Substitutions in an antibody Fv against a bacterial TusA family sulfurtransferase

The surface this antibody covered on its target, a bacterial sulfurtransferase of the TusA family, consisted of a loop near the N terminus, the helix following it, and part of a second helix. Exposed nonpolar side chains lay there among charged and polar ones. All structures and changes in binding described here came from a prediction model, and none was measured in the lab.

Target sequence: MDVKEDHLLDARGLKCPMPSVKTALALEQLESGGIVKVIIDDPVSRNDLPQWVKGNGHHVLGIEEKDDCVEVYVKKGGG

Starting Fv: VH: EVQLLESGGDLIQPGGSLRLSCAASGVTISDYLMSWVRQAPGKGLEWVSIILRSGEAFYADSVKGRFTISRDNSKNTLYLQMHSLRAEDTAVYYCARLTLSLSMDVWGKGTTVTVSS VL: DIVMTQSPSFLSASVGDRVTITCRASQGISSDLAWYQQKPGKAPKLLIQAASTLQSGVPSRFSGSGSGTEFTLTISSLQPEDFATYYCQQHYQLPFTFGQGTKVEIK

Residues are numbered sequentially along each chain, not by an antibody scheme. Each variant was built on and compared with the best design so far, called the template.

Variant 1. Heavy-chain L102F came with light-chain Q93T/L94M. Leu102, in CDR-H3, had packed against target Val21 and Leu25. In CDR-L3, Gln93 had hydrogen-bonded to the backbone of target Lys15 and touched Lys15 and Met18, while Leu94 lay against target Pro17 and Met18. By the model, this variant was far less likely to bind. It could not be placed reliably on the target, so no single substitution could be blamed.

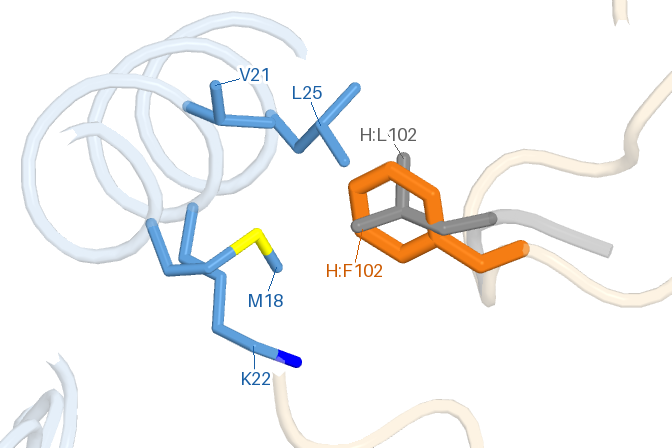
Heavy-chain L102F near target Met18, Val21, Lys22 and Leu25, with the old side chain gray, the new one orange and target residues blue. Each close-up shows one of several predicted models, with close polar atoms joined by dashes; some don't hold up in repeat predictions, and the text doesn't count them.

Variant 2. Heavy-chain S54P/L102A changed a CDR-H2 serine that grazed target Asn56 and the leucine resting on target Val21 and Leu25. The model judged the pair less likely to bind and found no dependable binding geometry. Alanine may have left a hollow against the helix, or proline may have distorted CDR-H2.

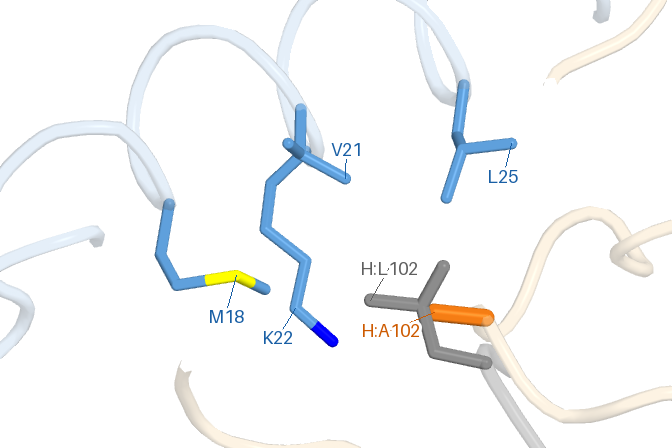
Heavy-chain L102A beside target Met18, Val21, Lys22 and Leu25.

Variant 3. Light-chain L94M alone replaced the leucine on target Pro17 and Met18. The result was far more likely to bind, by the model, and became the template. Methionine kept the same partners. Light-chain Phe96 now packed on target Met18 as Gln93 left it, light-chain Tyr92 settled against target Gly13, and heavy-chain Leu100 reached target Gln29. A flexible, unbranched side chain probably fitted this nonpolar patch better and let the surrounding loops seat themselves.

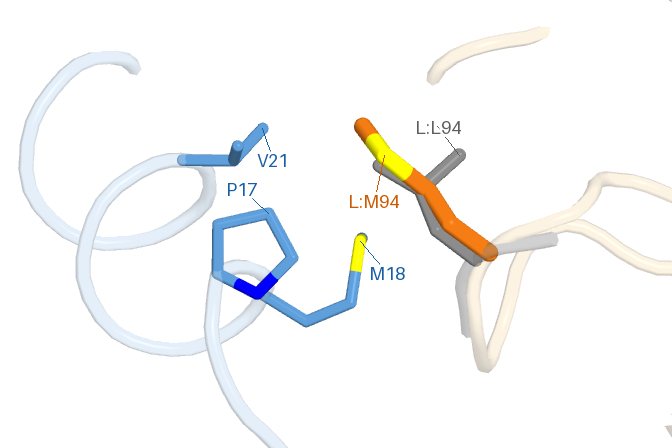
Light-chain L94M with target Pro17, Met18 and Val21.

Variant 4. In heavy-chain L33I/S54V, the CDR-H1 leucine had rested on target Leu25, and the serine had only brushed target Asn56. Binding was predicted to be less likely. Ile33 hardly reached Leu25, Val54 came no closer to Asn56, and light-chain Tyr92 lost its hydrogen bond to the backbone of target Gly13. Isoleucine branches nearer the backbone, which may have spoiled the fit, though its effect was not separated from valine's.

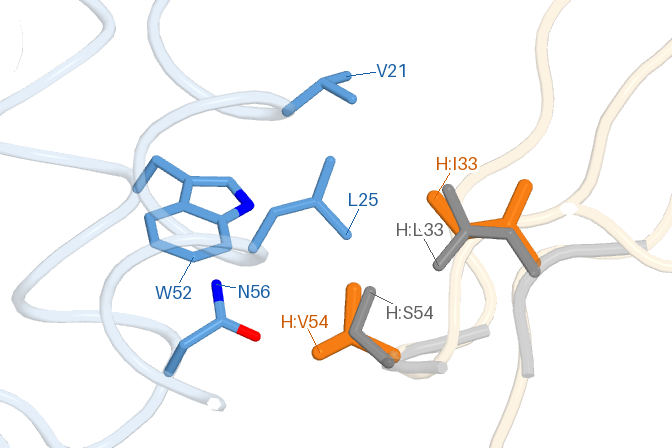
Heavy-chain L33I/S54V near target Val21, Leu25, Trp52 and Asn56.

Variant 5. Heavy-chain R53S/L100F removed an arginine that packed and formed a salt bridge with target Glu28, along with the leucine against target Gln29. The model rated this variant less likely to bind. Ser53 still hydrogen-bonded to Glu28, and Phe100 packed on Gln29. Losing the charge pair was a plausible cause, but the larger ring could also have contributed.

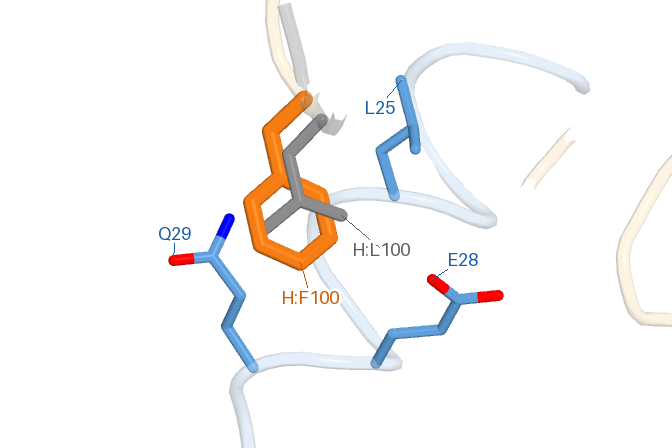
Heavy-chain L100F beside target Leu25, Glu28 and Gln29.

Variant 6. Heavy-chain F58M exchanged the CDR-H2 ring lying on target Pro17 for a flexible chain. This made binding far less likely, according to the model. Met58 still touched Pro17, so the contacts alone did not explain the drop. Aromatic faces stack well on proline rings, and methionine probably could not reproduce that fit.

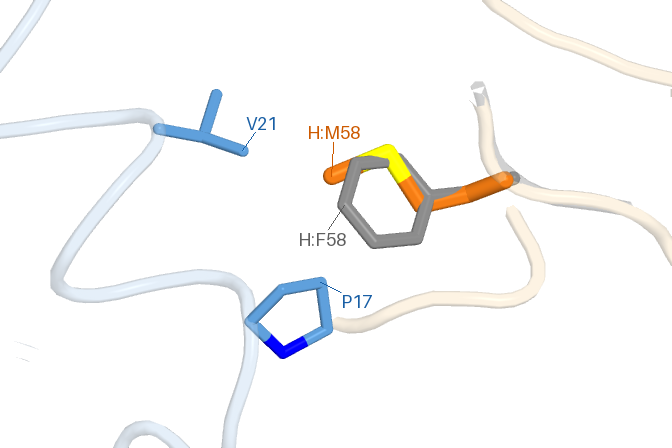
Heavy-chain F58M with target Pro17 and Val21.

Variant 7. Heavy-chain R53P replaced only the arginine paired with target Glu28. It came out less likely to bind in the model. Pro53 made no lasting contact with the target. Together with variant 5, this suggested that the positive charge opposite Glu28 was useful, although proline may also have strained the loop.

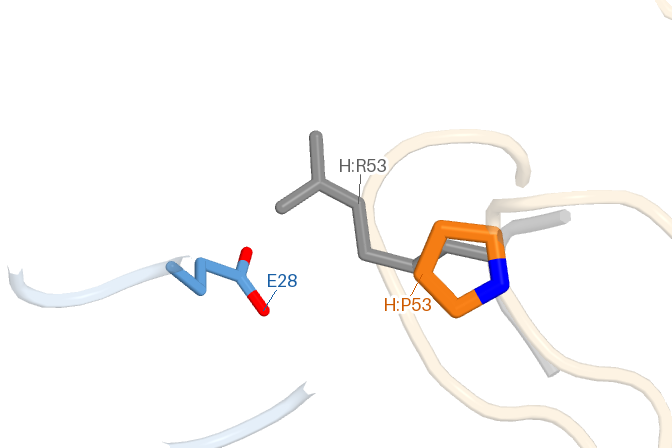
Heavy-chain R53P opposite target Glu28.

Variant 8. Heavy-chain L102F, this time by itself, enlarged the residue on target Val21 and Leu25. The model found it far less likely to bind. Phe102 kept those partners and also pressed on target Met18 and Lys22, so touching more of the target was no advantage. The ring was probably too bulky for the space against the helix, which could also account for variant 1.

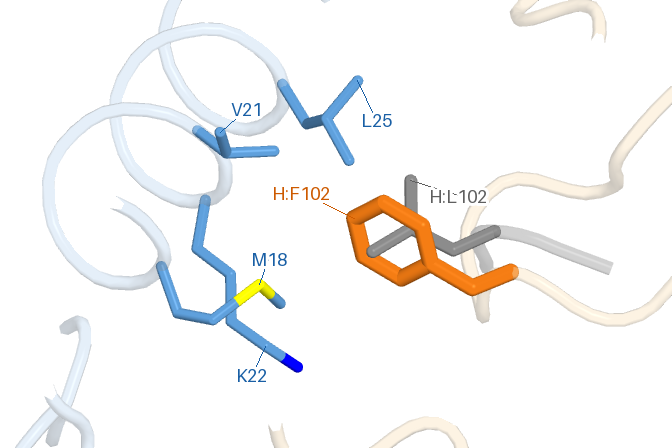
Heavy-chain L102F against target Met18, Val21, Lys22 and Leu25.

Variant 9. Heavy-chain E56D/F58Y was combined with light-chain Y92R. Glu56 had hydrogen-bonded to target Trp52, and Phe58 had covered target Pro17. Tyr92 had packed on target Gly13 and Leu14 and bonded to the Gly13 backbone. The combination was more likely to bind, by the model, and was carried forward as the template. Asp56 bonded to both target Trp52 and Asn56, Tyr58 kept a ring on Pro17, and Arg92 bonded to the backbone of target Arg12 while staying against Leu14. The new polar contacts may have outweighed the loss of heavy-chain Leu100 packing on target Gln29 and of a salt bridge between light-chain Asp32 and target Lys22.

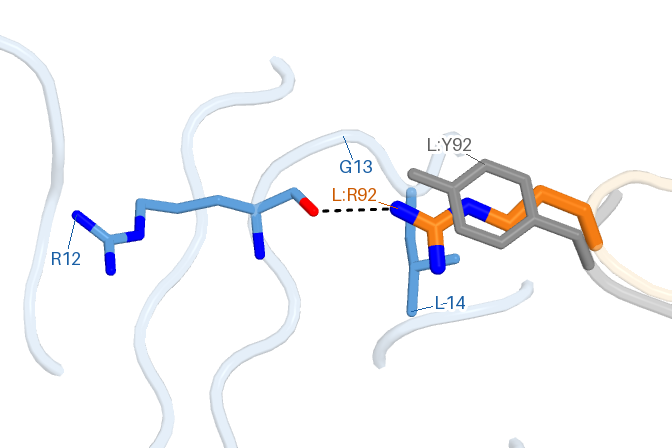
Light-chain Y92R beside target Arg12, Gly13 and Leu14.

Variant 10. Heavy-chain L52E/Y58D and light-chain M94P altered the residues covering target Val21, Pro17, and Pro17 with Met18, respectively. The model considered the variant far less likely to bind and could not settle on a pose. Burying carboxylates against a nonpolar patch is costly, and proline lacks methionine's reach, so any of the substitutions could have been responsible.

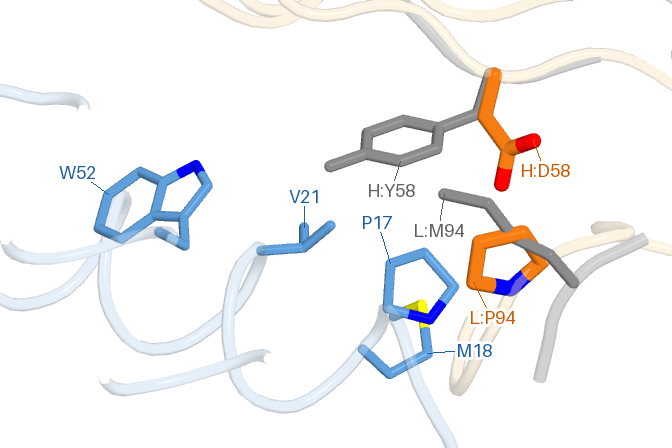
Light-chain M94P and heavy-chain Y58D, laid onto the earlier design's pose, near target Pro17, Met18, Val21 and Trp52.

Variant 11. Light-chain F96S shrank the CDR-L3 residue packed on target Met18. Binding became less likely, by the model. Ser96 had no stable contact with the target. The Leu100 and Asp32 contacts lost in variant 9 returned, and light-chain Gln93 bonded to the backbone of target Gly13, but these apparently did not make up for uncovering Met18.

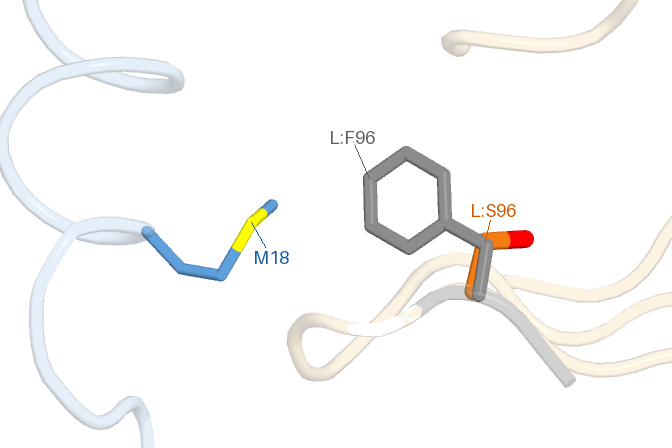
Light-chain F96S next to target Met18.

Variant 12. Light-chain R92Q replaced the arginine that lay on target Leu14 and bonded to the backbone of target Arg12. The model scored it as less likely to bind. Gln92 kept the packing but lost the hydrogen bond, and the same outlying contacts appeared as in variant 11. Arginine's longer reach to the backbone seemed to matter, suggesting that it had supplied part of the gain in variant 9.

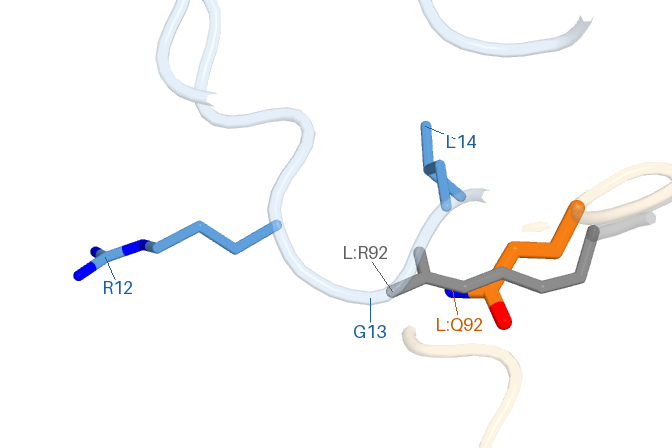
Light-chain R92Q with target Arg12, Gly13 and Leu14.

Variant 13. Heavy-chain L98T/L100R changed CDR-H3, where Leu98 had no consistent target contact and Leu100 now only skimmed target Leu25 and Gln29. By the model this variant was more likely to bind, and it took over as the template. Thr98 remained out of contact, while Arg100 packed on both residues and hydrogen-bonded to Gln29 and the Leu25 backbone. Heavy-chain Tyr58 extended onto target Val21 as Leu102 eased off it, and light-chain Gln93 gained bonds to the backbone of target Gly13 and Lys15. Arginine's nonpolar stem and polar tip probably suited this mixed surface, though an indirect effect of Thr98 remained possible.

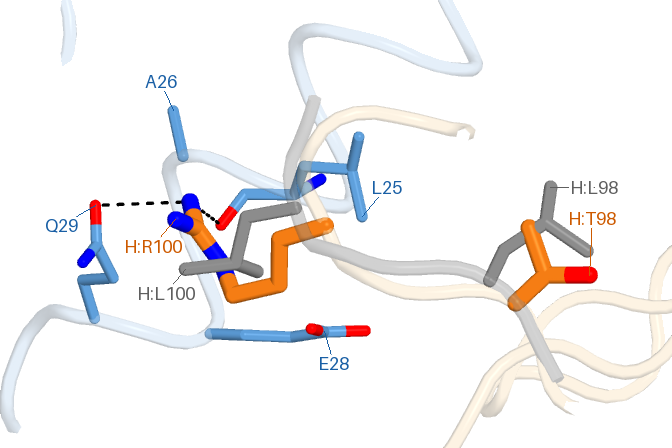
Heavy-chain L98T/L100R near target Leu25, Ala26, Glu28 and Gln29.

Variant 14. Heavy-chain Y58F/R100L and light-chain M94L restored the starting residues at those positions. Tyr58 had covered target Pro17 and Val21, Arg100 had engaged target Leu25 and Gln29, and Met94 had covered target Pro17 and Met18. The model made this variant far less likely to bind. Phe58 kept its partners, but Leu100 made only glancing contact and Leu94 left Pro17. Heavy-chain Asp56 also lost its bond to target Asn56, as did light-chain Gln93 to target Gly13. The changes at 94 and 100 were the likelier causes, consistent with variants 3 and 13.

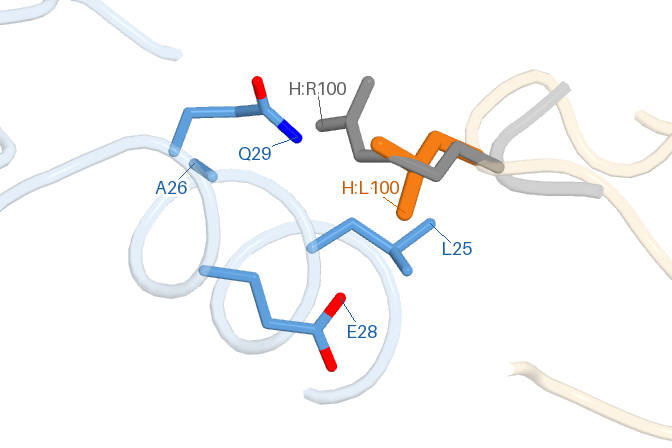
Heavy-chain R100L beside target Leu25, Ala26, Glu28 and Gln29.

Variant 15. Heavy-chain L33I/L102V replaced Leu33, on target Leu25, and Leu102, now in light contact with target Met18, Lys22 and Leu25. Predicted binding was far less likely. Ile33 still packed on Leu25, but Val102 fell out of contact. Hydrogen bonds from heavy-chain Asp56 to target Asn56, heavy-chain Arg100 to target Gln29 and light-chain Gln93 to target Gly13 disappeared. These scattered losses suggested that the whole Fv sat differently, though either substitution could have shifted it.

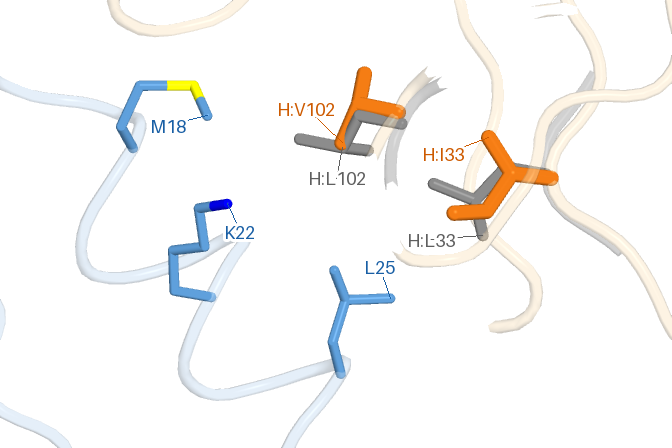
Heavy-chain L33I/L102V with target Met18, Lys22 and Leu25.

Variant 16. Light-chain Q93Y replaced a glutamine that packed on target Leu14 and Lys15 and bonded to the backbone of Gly13 and Lys15. The variant was about as likely to bind as the template, by the model, and was not kept. Tyr93 retained the Gly13 bond and the packing on Lys15, so the other contacts appeared dispensable when a ring filled this position.

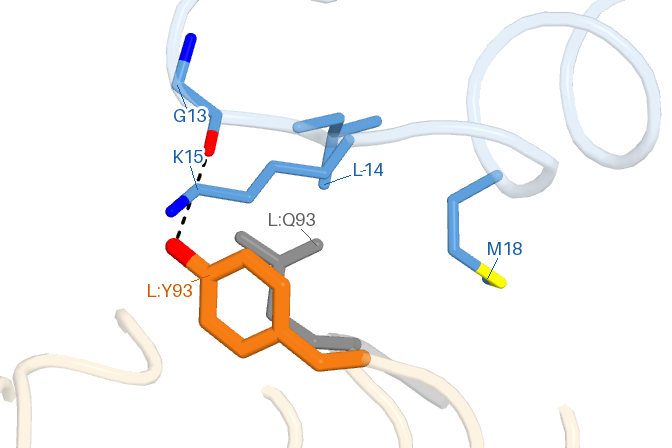
Light-chain Q93Y beside target Gly13, Leu14, Lys15 and Met18.

Variant 17. Heavy-chain L52F/L102I altered the leucine on target Val21 and the one brushing target Met18, Lys22 and Leu25. In the model's estimate, it was far less likely to bind. Phe52 stayed on Val21, Ile102 only grazed Met18, Val21 and Lys22, and the same hydrogen bonds vanished as in variant 15. Extra bulk at 52 or the shifted branch at 102 may have unseated the interface.

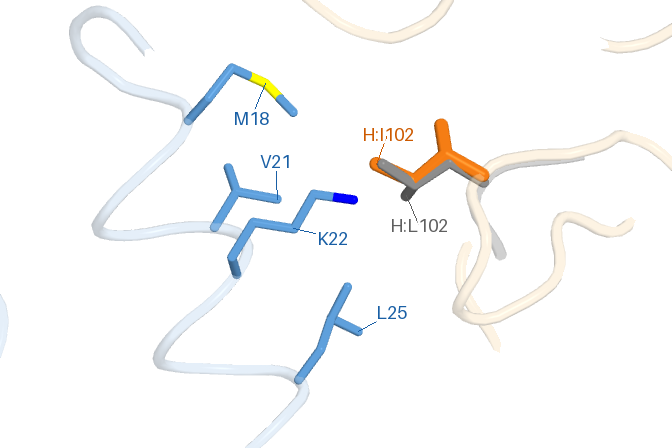
Heavy-chain L102I near target Met18, Val21, Lys22 and Leu25.

Variant 18. Heavy-chain D56E/R100T changed the aspartate bonded to target Trp52 and Asn56 and the arginine on target Leu25 and Gln29. This pair was less likely to bind, by the model. Glu56 packed on and bonded to Trp52 but missed Asn56, and Thr100 scarcely reached Leu25. Light-chain Gln93 also lost its hold on target Gly13 and Lys15. Threonine was probably too short to stand in for arginine, though glutamate may have shared the blame.

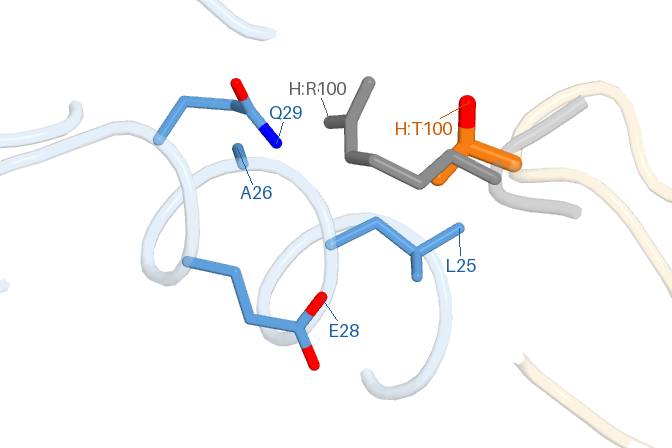
Heavy-chain R100T with target Leu25, Ala26, Glu28 and Gln29.

The best design overall was variant 13, carrying heavy-chain E56D/F58Y/L98T/L100R and light-chain Y92R/L94M. The model placed it confidently and found it far more likely to bind than the starting Fv.

Final Fv: VH: EVQLLESGGDLIQPGGSLRLSCAASGVTISDYLMSWVRQAPGKGLEWVSIILRSGDAYYADSVKGRFTISRDNSKNTLYLQMHSLRAEDTAVYYCARTTRSLSMDVWGKGTTVTVSS VL: DIVMTQSPSFLSASVGDRVTITCRASQGISSDLAWYQQKPGKAPKLLIQAASTLQSGVPSRFSGSGSGTEFTLTISSLQPEDFATYYCQQHRQMPFTFGQGTKVEIK

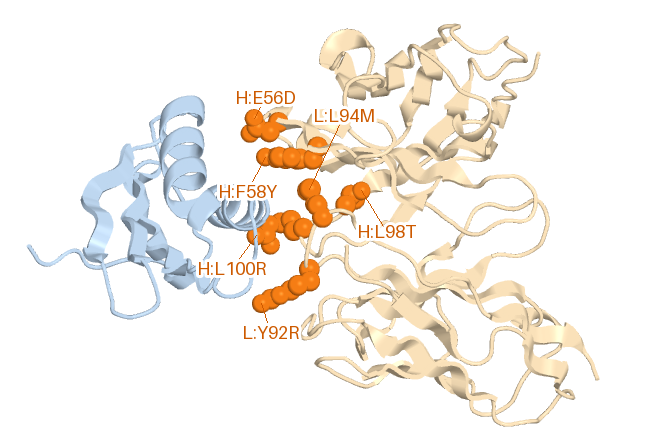
The final complex, with the target pale blue, the binder pale orange and side chains that differ from the start as orange spheres.

The predictions favored closely fitted nonpolar cover over target Pro17, Met18, Val21 and Leu25. That meant methionine at light-chain 94, phenylalanine at light-chain 96 and an aromatic ring at heavy-chain 58. Leucines remained the choice at heavy-chain 33, 52 and 102, although replacements at 33 and 52 were only tried alongside others. Every variant that changed Leu102 fared worse, even when that leucine touched the target only lightly.

Around this patch, the model preferred polar side chains of the right reach: arginine at heavy-chain 53 for target Glu28, at heavy-chain 100 for target Gln29 and the Leu25 backbone, and at light-chain 92 for the target Arg12 backbone. Aspartate at heavy-chain 56 served target Trp52 and Asn56, though it was never tested alone, and light-chain 93 accepted glutamine or tyrosine. The predictions argued against extra bulk at heavy-chain 102, losing the rings on Pro17 and Met18, shortening the arginines and, less certainly, putting acids on the nonpolar patch or prolines in the contact loops.